# Shaping a nanobody against a Leptospira DUF86 protein

How does a binder grip a surface where greasy and charged side chains lie side by side? This site on a DUF86 domain-containing protein from Leptospira mixes them across helices and a loop. Burying the greasy ones is favorable, but a charge stripped of water needs new partners.

The target sequence is: MKSDLDYINHIYGEILFLREEFNKINKDSFLINNVLKRAFVRSIEIIGEASNKLSDSFKKKYPDPEWRKFAATRNHLVHGYFIVDYDIVWDLVENKIPTLYLQIAEIIEKEKTLFD

The starting nanobody is: QVQLVESGGGLVQPGGSLRLSCAASGFSSPTYIFNQLGWFRQAPGQGLEAVAAIGVIVGITYYADSVKGRFTISRDNSKNTLYLQMNSLRAEDTAVYYCAARALSLGNLSDSTIYWGQGTLVTVSS

Predicted starting complex, target first:
Amino acid sequence: MKSDLDYINHIYGEILFLREEFNKINKDSFLINNVLKRAFVRSIEIIGEASNKLSDSFKKKYPDPEWRKFAATRNHLVHGYFIVDYDIVWDLVENKIPTLYLQIAEIIEKEKTLFD
Amino acid sequence: QVQLVESGGGLVQPGGSLRLSCAASGFSSPTYIFNQLGWFRQAPGQGLEAVAAIGVIVGITYYADSVKGRFTISRDNSKNTLYLQMNSLRAEDTAVYYCAARALSLGNLSDSTIYWGQGTLVTVSS
């Protein structure tokens, strides 16, 4: 239980980074920004690893997040040994992270209430 | 530096209403996020009691059983202000009311800090 909330907080921190940086840049500028590209990939990898490490009981308690798809994200990002598809990276941050943000925020609000 | 400043306390008759406000400032930190705001109270000779809480992102609300249906927590995002509307007040609601904010440390799941206001006195008496 406490380990699960540690993973949730890691996911949350990476989501906040991705959302802040996404709002500062457009896709064309992102695709030529070698520093930000690496940062986005790293954040998505952390989200995926943390999603994979969540306990089965926690995932049953909160089934709505696409835990398995995020855990498998690296398989979709890398084509060949060195090739990362940054269009897919951008698409994940644009189209999947906003939903995950609200889902993680809801979990945190339910698990870390001032009433506890 | 995080600051929470309560206002709106005072003397009110039983059955009356009062609205508490909590002005929040100093939240500019790259290493913390606030996930929940709330109100606590402490009556004379009693422990601290959670009264109401509201989530910052989703807005899930929580209420102590003793205040459900009478108190309403709300928040004005544009003003960084938390409110507690207290209706149908009773003598047992007499207490010092504290605004509280839970900050979560980014990247550290177990670290959280609760910031407290200085309190505002609510007295319900004939």

All structures and binding outcomes here come from computation, not measurement. Numbering is sequential along each chain, with no antibody scheme. Each round mutates the current lead, the best nanobody so far.

## 1. G55→Y / L109→N

In CDR2, G55 grazes target E109. In CDR3, L109 rests on target I8 and N9, its backbone hydrogen-bonded to target K112. What does G55→Y / L109→N do?

The modelled interaction gets far weaker, and the starting design stays. No reliable pose emerges, so crowding at 55 and lost packing at 109 are only possible causes.

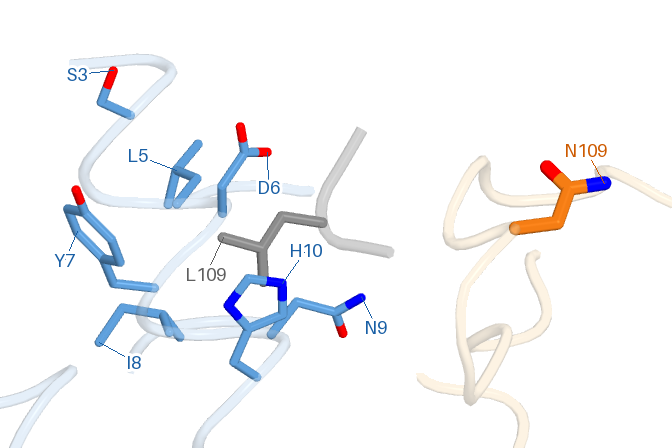
L109→N laid onto the earlier pose, with the old side chain gray, the new one orange, and target residues including I8 and N9 blue. Only one of the repeated predictions is pictured each time, with dashes for its possible hydrogen bonds; the description keeps to bonds found in a majority of the models.

## 2. N35→E / G55→K

N35 in CDR1 lies against target I108, and G55 sits at the edge of target E109. How do the charges of N35→E / G55→K fare?

They are expected to hurt badly and are dropped. Again the binder cannot be placed with confidence. Lysine could in principle pair with glutamate, but perhaps it lacks room, or the new acid at 35 is repelled.

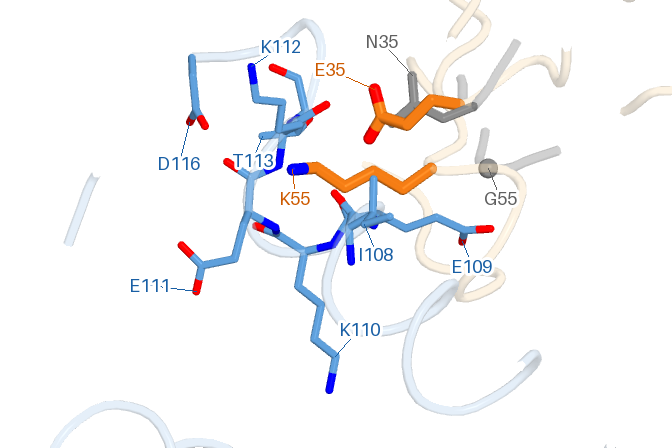
N35→E / G55→K laid onto the earlier pose, near target I108 and E109.

## 3. L106→F

L106 in CDR3 only brushes target G13 and L16. What happens with the larger ring of L106→F?

The score hardly moves, so leucine stays. Phenylalanine does settle against target L16, but that contact apparently adds little.

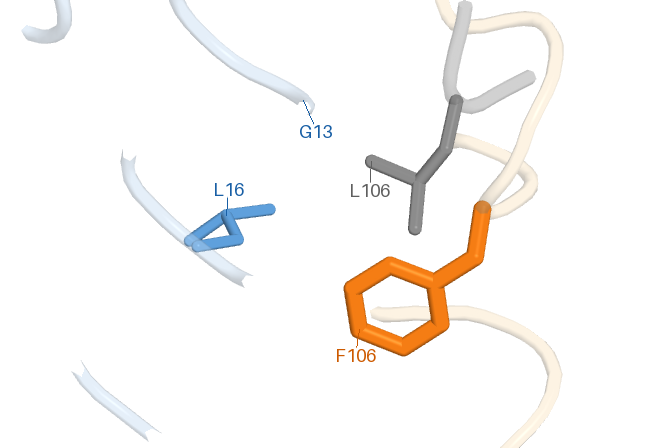
L106→F beside target G13 and L16.

## 4. I33→F / R102→L

I33 in CDR1 leans on target Y12. R102 in CDR3 touches target L114 and hydrogen-bonds to the backbone of target K112, close to that lysine's positive charge. What comes of I33→F / R102→L?

The pair is superior by the score and becomes the current lead. F33 spans target Y12 and I108, while binder L102 lies along target K112, T113 and L114. Wider nonpolar coverage and relief of charge repulsion are both plausible, and this round cannot separate them.

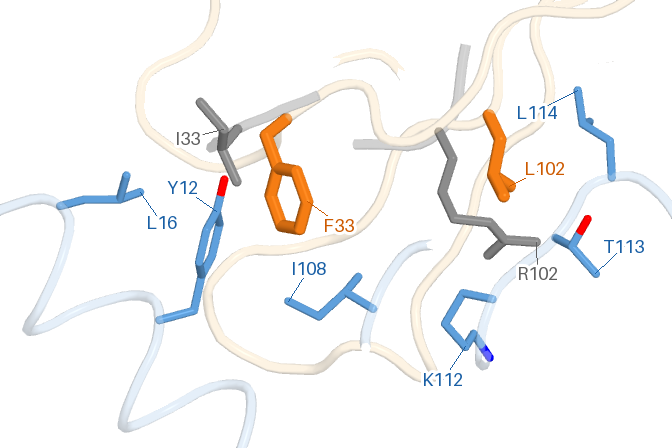
I33→F / R102→L with target Y12, I108, K112 and L114.

## 5. L37→M

L37 in CDR1 makes glancing contact with target L114. Does the more flexible chain of L37→M matter?

The modelled interaction is about the same, and the mutation is left behind. Methionine also just skims target L114, suggesting a peripheral position.

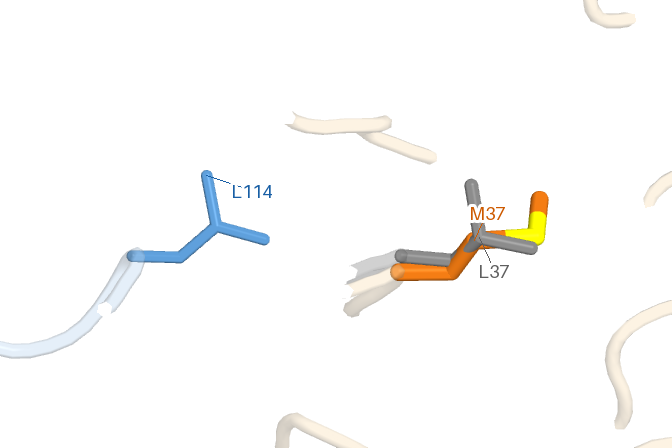
L37→M near target L114.

## 6. G55→P / I60→V

In CDR2, G55 scarcely meets target E109, while I60 covers target E106 and K110 and offers E109 a backbone hydrogen bond. Where does G55→P / I60→V take the design?

It is far inferior by the score and is discarded. Proline presses on target E109, but V60 almost loses the target, and binder I57 loses its bond to that glutamate. Proline's rigid ring may distort the loop, though neither mutation is tested alone.

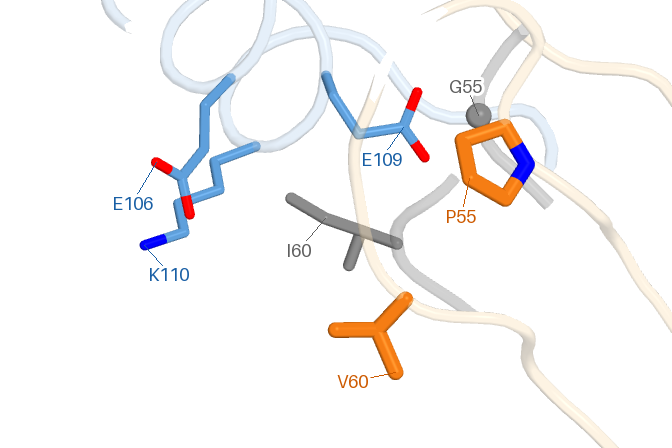
G55→P / I60→V with target E106, E109 and K110.

## 7. I60→N / Y62→N

I60 contacts target E106, E109 and K110, and its CDR2 neighbor Y62 rests on target F115. What if both become small amides, through I60→N / Y62→N?

This is expected neither to help nor to hurt, so the current lead stands. N60 hydrogen-bonds to target E106, and N62 still meets target F115. The new bond may offset the lost contacts.

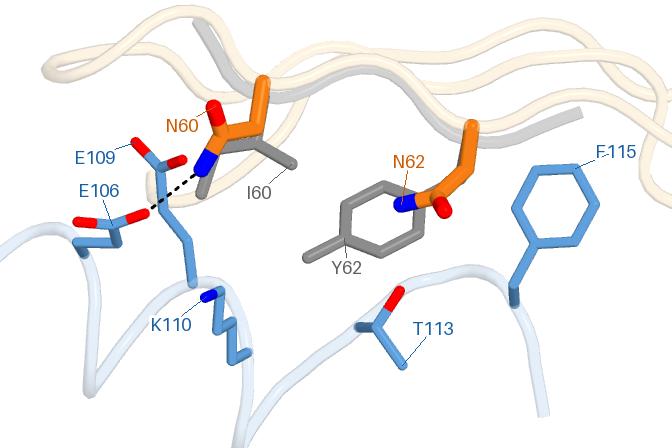
I60→N / Y62→N with target E106, K110 and F115.

## 8. L104→Y / S110→D

In CDR3, L104 lies against target K112, and S110 lightly touches target K2 and K112. How does L104→Y / S110→D suit these lysines?

The score is essentially level, and neither mutation is kept. Tyrosine takes over leucine's contact, while aspartate only grazes target K112, probably too loosely for its charge to count.

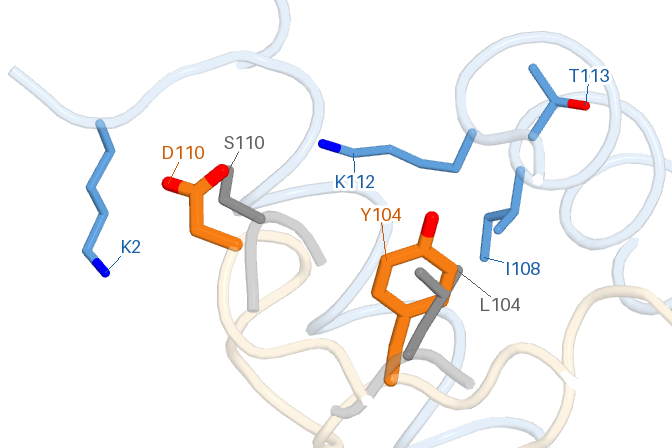
L104→Y / S110→D near target K2 and K112.

## 9. V56→I / S110→R

V56 in CDR2 has marginal contact with target E109, as S110 does with target K2 and K112. What follows from V56→I / S110→R?

The modelled interaction holds steady, as does the current lead. R110 gains a hydrogen bond to target S3 and a salt bridge to target D6. However, I56 finds no lasting contact and binder I57 loses its bond to target E109, so gains and losses may cancel.

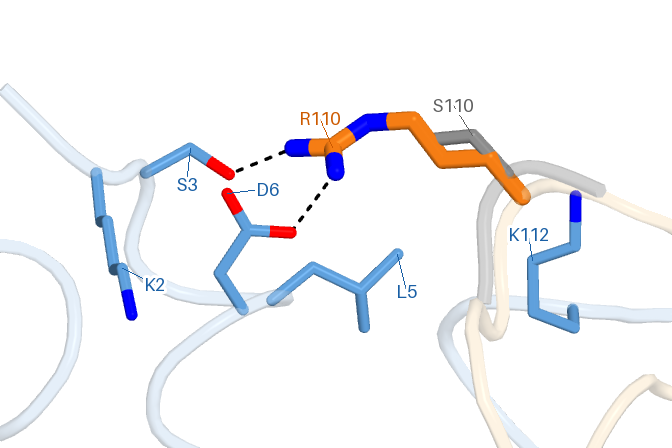
S110→R with target S3 and D6.

## 10. L102→R / L106→I

Binder L102 lines target K112, T113 and L114. Binder L106 now touches target Y12 and L16, with a backbone bond to target N9. What is the effect of L102→R / L106→I?

It is expected to hurt, and both leucines stay. Arginine hydrogen-bonds to the backbone of target K112 and T113, but I106 loses target Y12 and binder N35 loses its packing. The bonds may not repay placing a charge beside lysine, though isoleucine could share the blame.

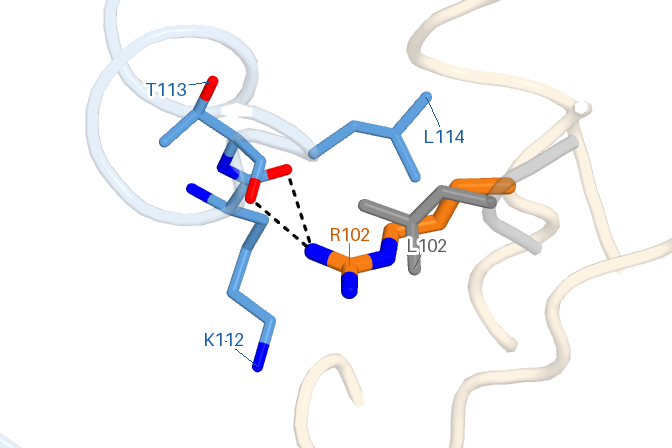
L102→R with target K112, T113 and L114.

## 11. I60→F / L109→Q

I60 sits against target E106 and K110. L109 meets target N9 and I108, its backbone bonded to target K112. How does I60→F / L109→Q compare?

The modelled interaction gets weaker, and the pair is set aside. F60 preserves isoleucine's contacts, whereas Q109 gives up leucine's and merely brushes target D6. That points, without proof, to the loss of a nonpolar anchor at 109.

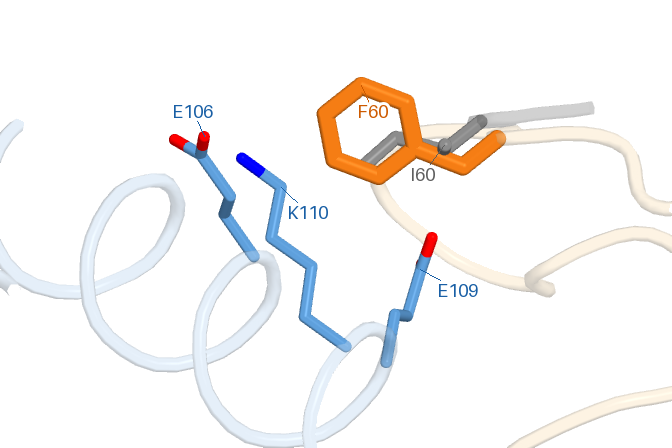
I60→F with target E106, E109 and K110.

## 12. L104→D / S110→Y

L104 rests on target K112, while S110 hovers by target K2 and K112. What about L104→D / S110→Y, which swaps the placements of round 8?

By the score it is a near tie, so the current lead remains. D104 forms a salt bridge with target K112, and Y110 reaches target K2 and L5. The cost of shedding water may absorb these gains, but the contacts alone do not explain the result.

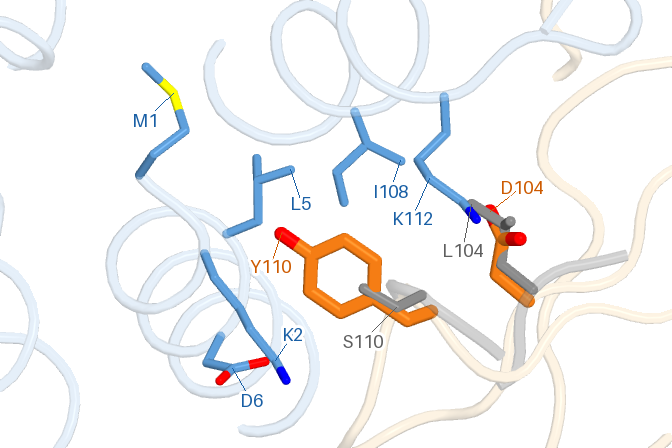
L104→D / S110→Y with target K2, L5 and K112.

## 13. V58→A

V58 in CDR2 touches target A105, E106 and E109, and its backbone bonds to E109. What does trimming it with V58→A do?

The modelled interaction gets stronger, giving a new current lead. Alanine keeps the bond and the contact with target E106, while binder V56 gains a backbone bond to target E109. A smaller side chain probably lets the loop settle around the carboxylate.

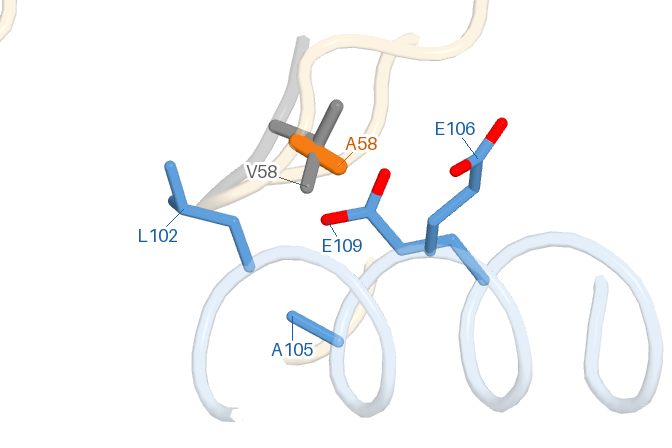
V58→A with target A105, E106 and E109.

## 14. F33→L / N35→S

F33 bridges target Y12 and I108. N35 now lies on target I108 and E109 and hydrogen-bonds to the backbone of target I108 and K112. How does CDR1 respond to F33→L / N35→S?

The variant is inferior by the score and goes no further. L33 keeps both partners, but S35 retains only a faint touch on target E109. Serine is probably too short to make asparagine's bonds, although the lost ring may also matter.

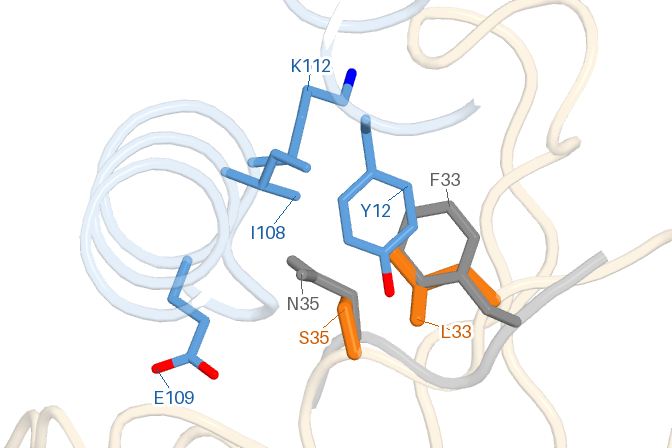
F33→L / N35→S with target Y12, I108, E109 and K112.

## 15. G59→K / I60→V

G59 and I60 both give backbone bonds to target E109, and I60 also lies across target E106, E109 and K110. What results from G59→K / I60→V?

The pair is expected to help and joins the current lead. Its contacts are unchanged, so they do not explain why. Lysine may complement the nearby target glutamates from a distance. Valine's acceptance here also makes proline the likelier culprit in round 6.

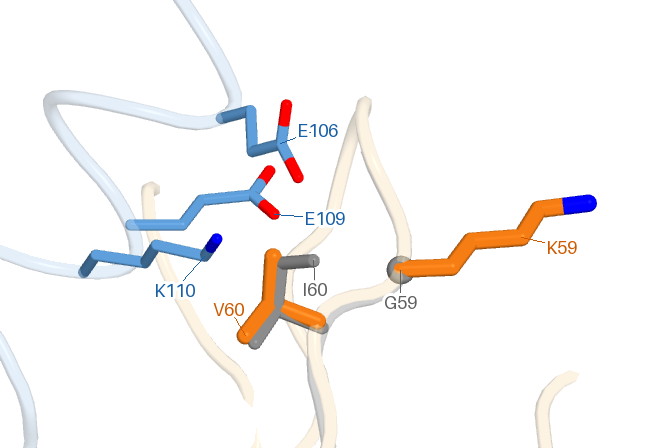
G59→K / I60→V with target E106, E109 and K110.

## 16. I57→L

I57 in CDR2 nestles against target Y101 and A105, with a backbone bond to target E109. What happens when I57→L moves the side chain's branch point?

The modelled interaction gets much weaker, so isoleucine stays. Leucine keeps those contacts and adds target L102, but binder N35 loses its hold on target I108, and binder Q36 loses its hydrogen bond to target T113. The new shape seems to shift the binder at CDR1's expense.

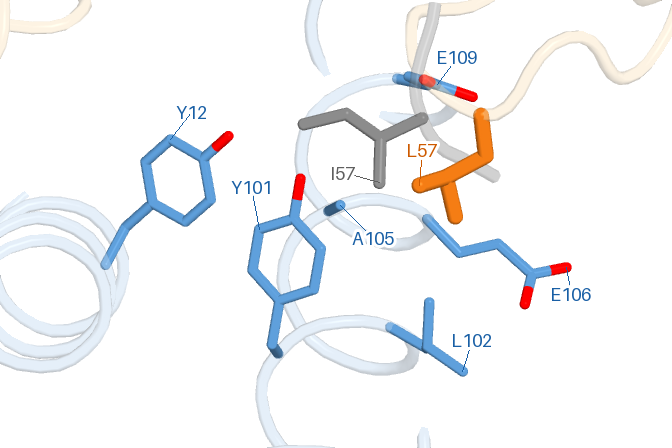
I57→L with target Y101, L102 and A105.

## What this target wants

The best design comes from round 15 and carries I33→F / V58→A / G59→K / I60→V / R102→L. It is far superior to the start by the score, and its interface is predicted with confidence.

Its sequence is: QVQLVESGGGLVQPGGSLRLSCAASGFSSPTYFFNQLGWFRQAPGQGLEAVAAIGVIAKVTYYADSVKGRFTISRDNSKNTLYLQMNSLRAEDTAVYYCAALALSLGNLSDSTIYWGQGTLVTVSS

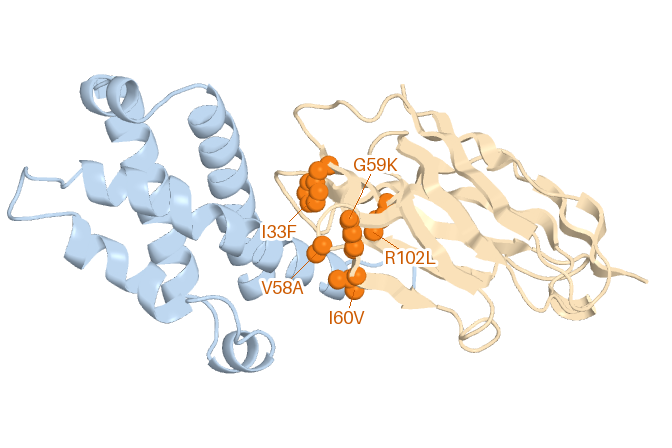
The final complex, with the target pale blue, the binder pale orange, and side chains that differ from the start as orange spheres.

The predictions favor a CDR2 whose backbone, from 56 to 60, cradles target E109 with hydrogen bonds. That goes with glycine at 55, isoleucine at 57, a small residue at 58, and lysine and valine together at 59 and 60. In CDR1, they favor the amides of N35 and Q36, which reach the target's backbone.

Around these bonds, they favor nonpolar packing: binder F33 and L109 on target I108, and binder L102 on target L114. Binder F40, A50, A53, Y62 and I114 add cover for target L114 and F115. Binder positions 37, 104 and 110 appear tolerant, and added salt bridges bring no net predicted gain.

The predictions argue against leucine at 57 and, on the evidence of paired mutations only, against bulky residues or proline at 55, serine or glutamate at 35, arginine at 102, and polar residues at 109.